Mutating a minibinder against a DUF86 domain-containing protein

A tryptophan stood out in the target site, which also held two histidines, several charged side chains and a patch of leucines and isoleucines. The target was a DUF86 domain-containing protein from Bacteroidota, and its partner was an 82-residue helical minibinder.

Target sequence: MNAETNKYLFDIQASIDTIISHLDGVTDLQHYKKDAKTIDAVERRLAIIGEALWKADKINNTLPITNKIKIIGLRHILVHDYDLIDDEAIWTICKKYLPVLKTEVMDILSKQ

Starting binder: MPKSFEEFLEKEFKTPAERKAIKKMMKKFIRKYFVPEDEVSKEFSKVANLDGDYQFLALLAKYVKKKFPKEFKKLVKEAKKQ

Modelled complex:
């Protein structure tokens, strides 16, 4: 496997783990919406994840990542007009899409 | 060709009311794209250009206006009253 692709996949994995750490003790959407520091940190990490996936996809567009278009599209939104996405959508991405992405990235990295 | 999403908006949506309306429609669609999954969101995913940076948003703006032209006209009218 290409070493640069592995770097981006490790960056994704590390960034997902950072988001999980930030959300530790954040029990629901209402608590999340009140926590401006956590919101800012999560959005920054999601943009990093989308950027890394976008770069990995340019090297190898056959990576078995189910929600690739959505995750990369999220980076485009966050960078170019962050007002177009609300906290509920970000919360759903963290709870629904990131666990699947983490599993998929771990699987790819385990196969080398 | 526009070099940014802001330049695209000014070229494609010539009034402040139109730009406000299309952003409101985009925000509503983006929420549906991530929170619930539906057939419109899946159709757009098939045509989205992953190599496009701001062009992802430009394509989305054109797409939601094409799919919901009556809502666009309604929101433009509402934006003019503000």
């Amino acid at each position: 496997m290409n070493a640069e692709t592995n770097k981006y996949l490790f960056d994704i994995q590390a960034s997902i783990d950072t988001i999980i750490s930030h959300l530790d003790g954040v029990t629901d959407l209402q608590h999340y919406k009140k926590d401006a520091k956590t919101i800012d940190a999560v959005e920054r990490r999601l943009a990093i994840i989308g950027e890394a996936l976008w770069k990995a996809d340019k090297i190898n567009n056959t990576l078995p990542i189910t929600n690739k278009i959505k995750i990369i599209g999220l980076r485009h939104i966050l960078v170019h007009d962050y007002d177009l996405i609300d906290d509920e959508a970000i919360w759903t991405i963290c709870k629904k899409y990131l666990p699947v992405l983490k599993t998929e990235v771990m699987d790819i990295l385990s196969k080398q | 060709m526009p070099k940014s999403f802001e330049e695209f908006l000014e070229k494609e949506f010539k009034t402040p009311a139109e730009r406000k309306a299309i952003k409101k429609m985009m925000k509503k669609f983006i929420r549906k794209y991530f929170v619930p999954e539906d057939e419109v969101s899946k159709e757009f995913s098939k045509v989205a250009n992953l190599d496009g940076d701001y062009q992802f948003l430009a394509l989305l703006a054109k797409y939601v206006k094409k799919k919901f032209p009556k809502e666009f006209k309604k929101l433009v009218k509402e934006a003019k009253k503000q």

All structures and binding outcomes here were computed rather than measured. Initially, binder helix 2 lay across target Ile77, Leu84 and Ile85, while helix 4 faced target His76 and His80. Below, residues belong to the binder unless introduced as the target's.

1. This round combined p.Glu37Asp, p.Asp53Glu and p.Leu59Phe. Loop residue Glu37 had paired with target Lys70. On helix 4, Asp53 had engaged target Trp54, Arg75 and His80, while Leu59 lacked steady contacts. With these mutations, predicted engagement was enhanced, and the variant became the current lead. Glu53 added packing on target His76, plausibly through its longer reach, Asp37 made a backbone hydrogen bond to target Lys70, and Phe59 stayed off the interface. No mutation could be credited individually.

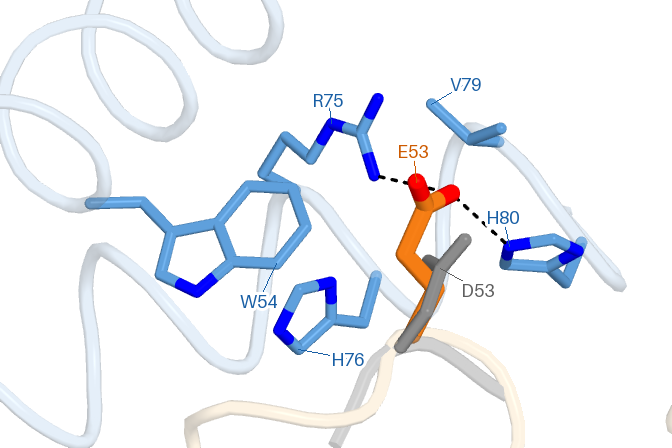
p.Asp53Glu (old side chain gray, new orange) beside target Trp54, Arg75, His76 and His80 (blue). Only one of the repeated predictions is pictured each time, with dashes for its possible hydrogen bonds; the text goes by what most predictions agree on, which may be fewer bonds.

2. Next came p.Asp38Arg, p.Asp51Trp and p.Phe56Tyr. Both loop aspartates had only grazed the target, whereas Phe56 on helix 4 had covered target Gly73, His76 and Ile77. For modelled binding, the set was highly detrimental. Neither new loop residue held a contact, and Tyr56 lost target Ile77, perhaps because a hydroxyl suited that largely nonpolar spot poorly.

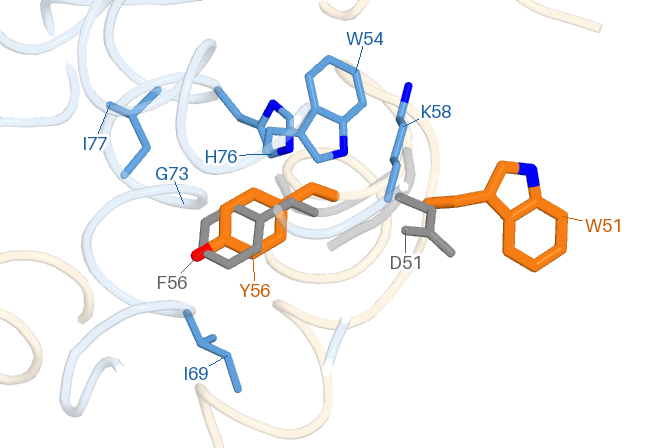
p.Phe56Tyr and p.Asp51Trp with target Trp54, Gly73, His76 and Ile77.

3. Here p.Ser41Thr and p.Tyr54Phe accompanied p.Phe56Tyr. Ser41 on helix 3 had hydrogen-bonded to target Lys70, Tyr54 had brushed target His80, and Phe56 had lain over target Gly73. Against the current lead, this was predicted to be a far poorer binder. It could not be placed reliably, though the recurrence of Tyr56 cast suspicion on that hydroxyl.

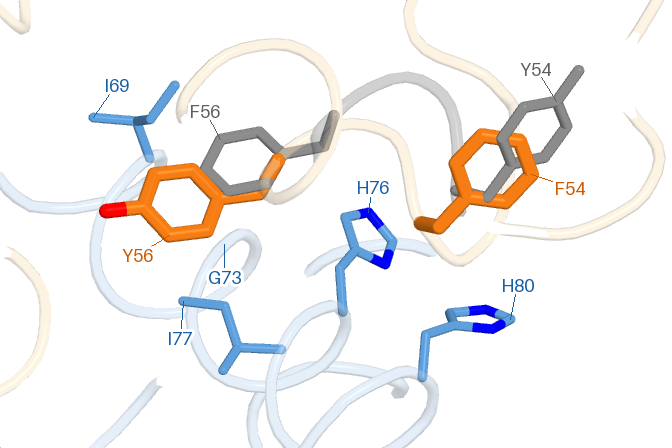
p.Phe56Tyr and p.Tyr54Phe overlaid on the earlier pose, with target Gly73, Ile77 and His80.

4. This round evaluated p.Arg31His, p.Val35Ile and p.Phe56Ile. On helix 2, Arg31 had paired with target Asp86, and Val35 had nestled against target Ala89, Thr92 and Ile93. Phe56 had covered target Gly73. In the model, the variant bound far more weakly than the current lead. No dependable arrangement emerged, and the loss of either a positive charge or a flat ring may have contributed.

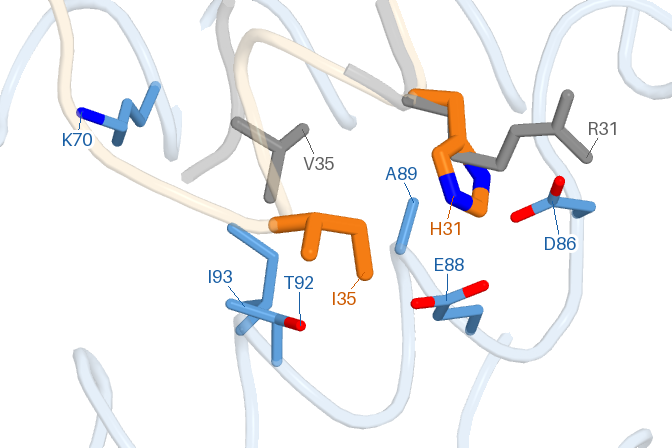
p.Val35Ile and p.Arg31His overlaid on the earlier pose, with target Asp86, Ala89 and Thr92.

5. The loops received p.Asp37Tyr, p.Asp38Met and p.Leu50Tyr. Asp37 had hydrogen-bonded to target Lys70, which Asp38 skimmed, and Leu50 had rested on target Ile69 and Ile72. With these mutations, predicted engagement was impaired. Tyr37 kept the backbone bond and Met38 remained peripheral, but Tyr50 lost the leucine's packing and its backbone bonds to target Trp54 and His76. The ring probably fitted the two isoleucines less well.

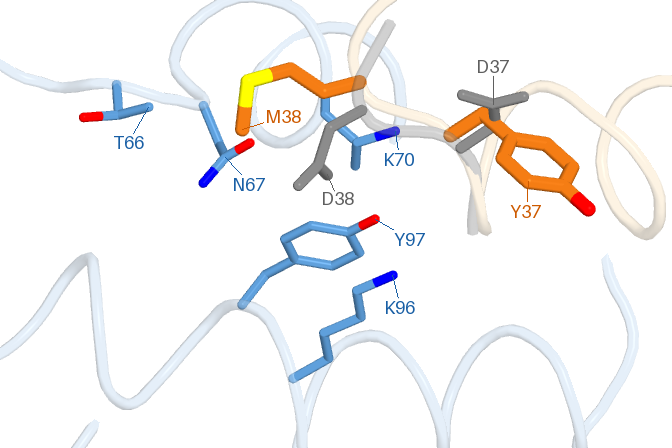
p.Asp38Met and p.Asp37Tyr with target Thr66, Asn67 and Lys70.

6. The mutations were p.Phe34Met, p.Asp38Glu and p.Phe44Gly. Phe34 on helix 2 had leaned on target Lys70, while Asp38 and Phe44 made only glancing contacts. For computed binding, the combination was severely detrimental. Its placement was too uncertain to interpret, but glycine may have destabilized helix 3, and methionine offered less flat packing surface.

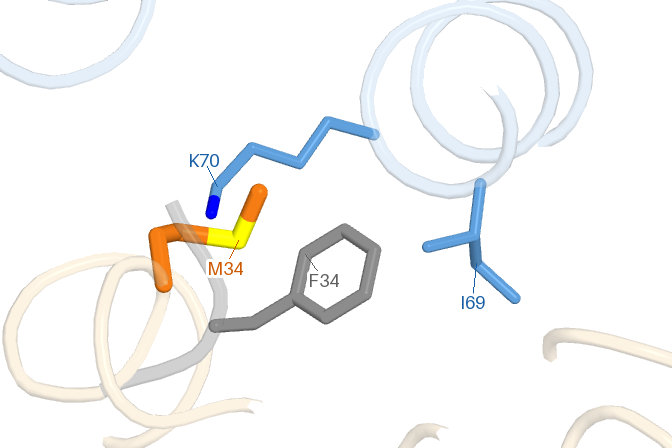
p.Phe34Met overlaid on the earlier pose, with target Ile69 and Lys70.

7. This round joined p.Lys28Glu and p.Pro36Glu, both on helix 2, with the reversion p.Glu53Asp. Lys28 had lacked steady contacts, Pro36 had grazed the target, and Glu53 had formed a salt bridge with target Arg75. The result was predicted to be a better binder and became the current lead. Asp53 lost that bridge but packed against target His76, Val79 and His80, keeping the hydrogen bond to the last. Neither new glutamate held a contact, so any benefit from them was presumably indirect, perhaps through the shape of the helix end.

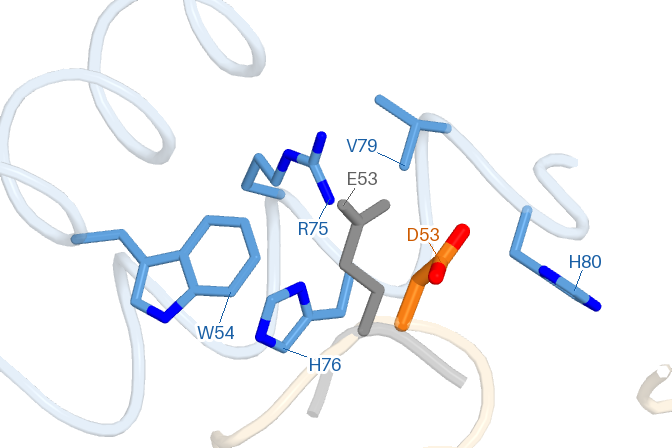
p.Glu53Asp with target Arg75, His76, Val79 and His80.

8. Next evaluated were p.Lys23His, p.Lys27Ile and p.Val35Lys, all on helix 2. Lys23 had paired with target Asp81, Lys27 had lain on target Leu84, and Val35 on target Glu88 and Ala89. Modelled binding was much weaker than the current lead's. There was no trustworthy pose, but a lost charge pair and a long lysine replacing compact valine were plausible causes.

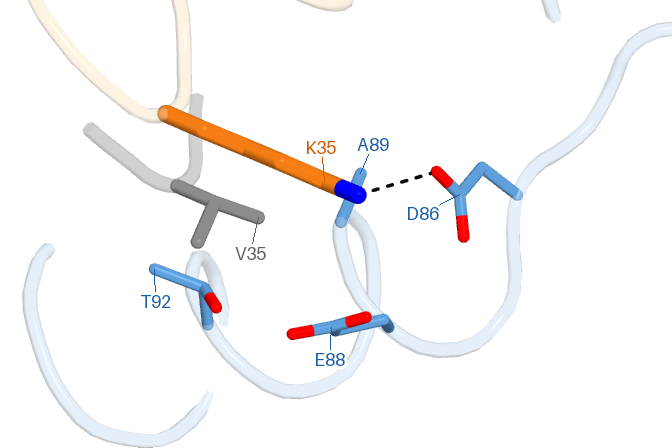
p.Val35Lys with target Asp86, Glu88, Ala89 and Thr92.

9. This variant carried p.Lys23Arg, p.Asp51Leu and p.Asp53Glu. Lys23 had bridged to target Asp81, Asp51 had brushed target Trp54, and Asp53 had hydrogen-bonded to target His80. With these mutations, expected engagement was impaired. Arg23 kept its bridge and Glu53 regained target Arg75, but Leu50 lost its backbone bond to target Trp54. Since Glu53 had also appeared in an improvement, Leu51 disturbing the loop was a reasonable suspect.

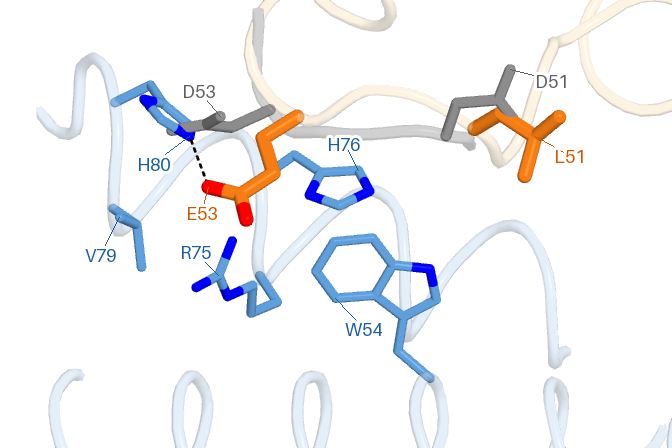
p.Asp53Glu and p.Asp51Leu with target Trp54, Arg75 and His80.

10. Then came p.Phe34Asp, p.Ala48Lys and p.Leu50Phe. Phe34 had sat among target Lys70, Leu74, Ile85, Ala89 and Ile93, while Leu50 and, faintly, Ala48 had touched target Ile69. For predicted binding, the trio was strongly detrimental. The binder found no convincing position, possibly because burying a carboxylate among hydrophobic side chains is costly.

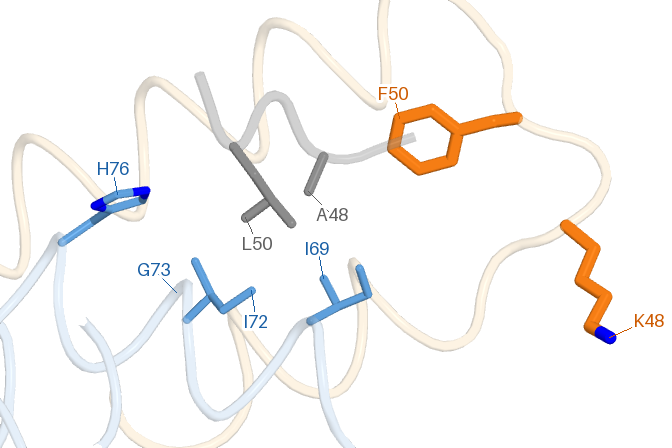
p.Leu50Phe and p.Ala48Lys overlaid on the earlier pose, with target Ile69 and Ile72.

11. This round brought p.Phe5Trp, p.Tyr33Asp and p.Asp37Glu. Phe5 on helix 1 had touched target His80, while Tyr33 packed against target Lys70 and Asp37 paired with it. Against the current lead, the prediction was a poorer binder. Trp5 gained a hydrogen bond to target Asp81, but Asp33 kept only the backbone bond and Glu37 disengaged. A looser hold on target Lys70, along with lost Val35 packing, may have outweighed the gain.

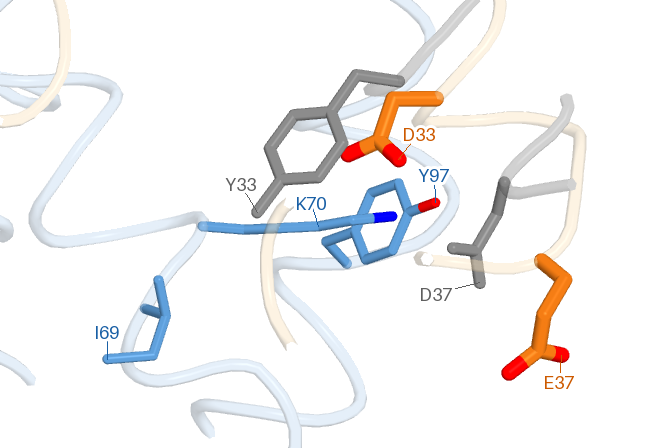
p.Tyr33Asp and p.Asp37Glu with target Ile69, Lys70 and Tyr97.

12. Evaluated together were p.Glu6Gln, p.Lys23Asn and p.Phe34Tyr. Glu6 had lacked a steady partner, Lys23 had paired with target Asp81, and Phe34 had occupied the hydrophobic patch. In the model, this variant bound about as strongly as the current lead, which was retained. The binder shifted, with Asn23 hydrogen-bonding to the target backbone at Tyr82 and Tyr34 doing so at target Ile69 and Lys70. These bonds, plus a bridge from Lys27 to target Asp83, perhaps offset the lost contacts.

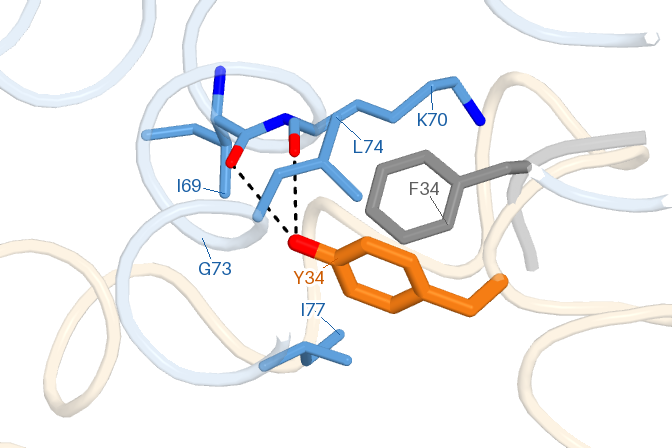
p.Phe34Tyr with target Ile69, Lys70 and Ile77, the old binder overlaid on the new pose.

13. The next set was p.Met26Tyr, p.Asp51Ala and p.Asp53Gln. Met26 on helix 2 had pressed on target Leu84, Asp51 had skimmed target Trp54, and Asp53 had held target His80. With these mutations, predicted engagement was greatly impaired. The binder moved, Tyr26 scarcely reached target Leu84, and Ala51 and Gln53 had no stable partners. Both acids had maintained contact at position 53, suggesting that charge mattered there.

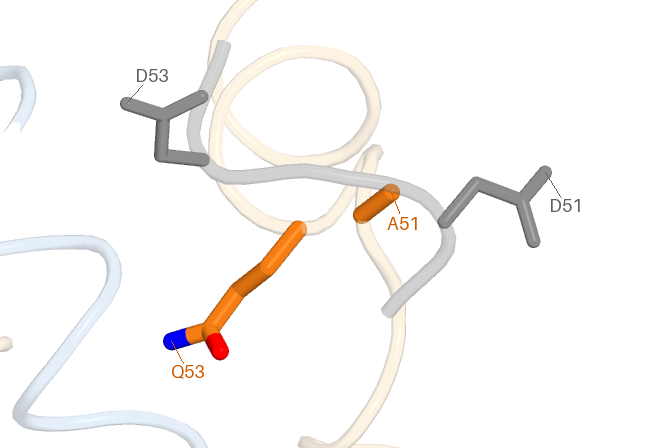
p.Asp53Gln and p.Asp51Ala, with the old binder overlaid on the new pose.

14. This round grouped p.Val35Ile, p.Asp51Glu and p.Phe56Tyr. Val35 had met target Glu88 and Ala89, Asp51 had grazed target Trp54, and Phe56 had covered target Gly73, His76 and Ile77. For modelled binding, the group was very detrimental. No reliable complex resulted. Ile35 and Tyr56 had each accompanied large losses before, hinting at little spare room at either position.

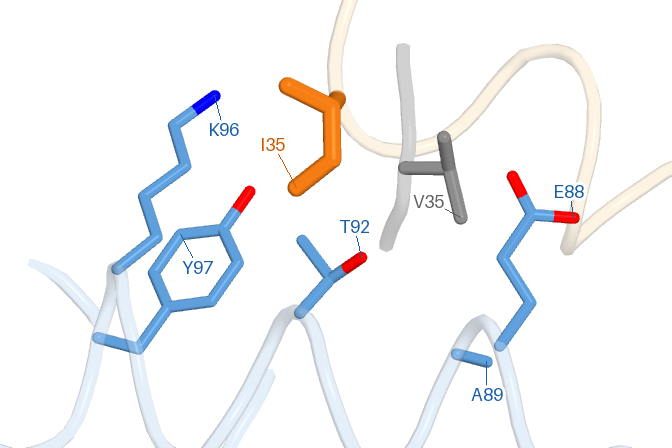
p.Val35Ile overlaid on the earlier pose, with target Glu88, Ala89 and Thr92.

15. Three helices changed through p.Met26Leu, p.Ser45Glu and p.Tyr54Arg. Met26 had contacted target Leu84, Ser45 had abutted target Ile69, and Tyr54 had brushed target His80. Against the current lead, this was predicted to be a much poorer binder. Its position was unresolved, so contacts offered no explanation, although glutamate beside an isoleucine may have been unfavorable.

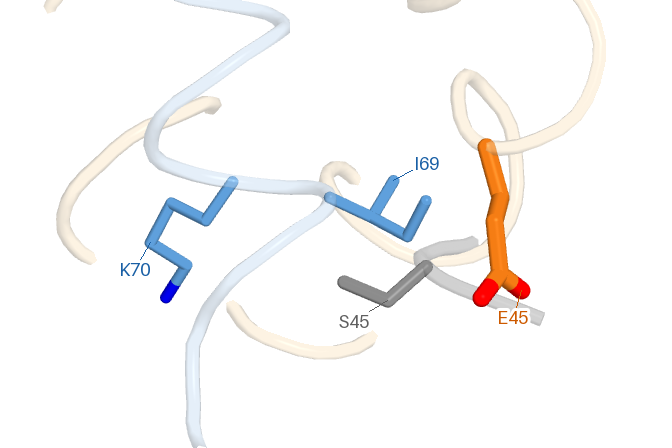
p.Ser45Glu with target Ile69 and Lys70.

16. This round evaluated p.Phe34Leu, p.Tyr54Leu and p.Leu57Phe. Phe34 had filled the hydrophobic patch, while Leu57 and, marginally, Tyr54 had touched target His80. Computed binding was far weaker than the current lead's. Leu34 kept most of the packing, Leu54 made none, and Phe57 spread onto target His76, Ile77, Tyr82 and Leu84. That bulk may have nudged helix 2, since Lys23 lost target Asp81 and Ile30 lost target Ile85.

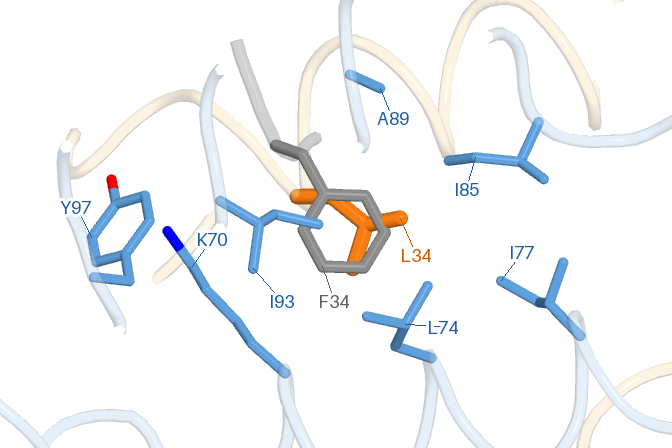
p.Phe34Leu with target Lys70, Leu74, Ile85 and Ile93.

17. Here the mutations were p.Phe5Leu, p.Val35Arg and p.Asp37Val. Phe5 had touched target His80, Val35 had met target Glu88 and Ala89, and Asp37 had paired with target Lys70. With these changes, expected engagement was sharply impaired. Leu5 moved to target Tyr82, Arg35 and Val37 made only glancing contacts, and Leu50 left target Ile69 and Ile72. Losing both close packing and a charge pair may have unseated that side of the interface.

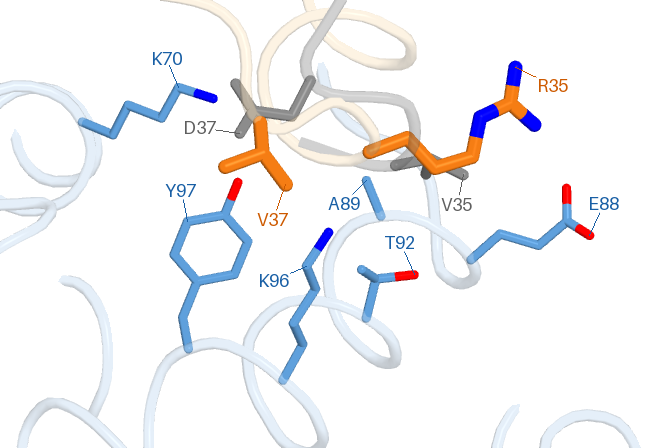
p.Val35Arg and p.Asp37Val with target Lys70, Glu88, Ala89 and Lys96.

The best design came from round 7 and was predicted to bind far better than the start, with a confidently modelled interface. It carried p.Lys28Glu, p.Pro36Glu, p.Glu37Asp and p.Leu59Phe.

Final binder: MPKSFEEFLEKEFKTPAERKAIKKMMKEFIRKYFVEDDEVSKEFSKVANLDGDYQFLAFLAKYVKKKFPKEFKKLVKEAKKQ

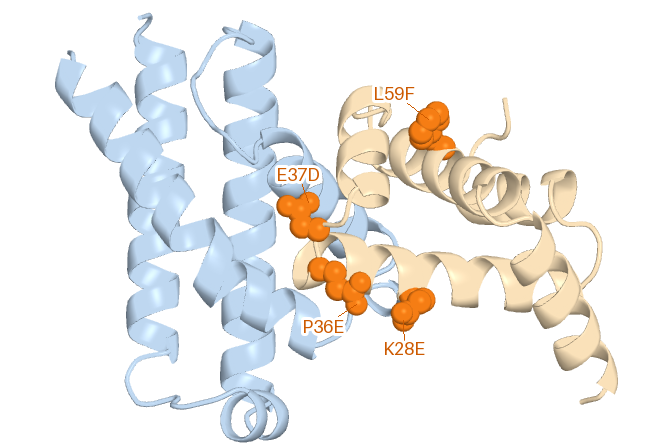
The final complex, with the target pale blue, the binder pale orange and side chains differing from the start as orange spheres.

Because mutations always came in groups, the preferences at each position remained inferences. The predictions favored a hydrophobic center: Met26 and Ile30 against target Leu84, Phe34 among target Leu74, Ile85 and Ile93, compact Val35 by target Ala89, Leu50 on target Ile69 and Ile72, and Phe56 over target Gly73. Around it, they favored a positive side chain at 23 for target Asp81, Tyr33 and Asp37 for target Lys70, and an acid at 53 for target His80.

Tyrosine at 34 was tolerated in a shifted pose. The predictions disfavored combinations that removed the ring at 34, enlarged Val35, put an aromatic residue at 50, or replaced Asp51 or Phe56.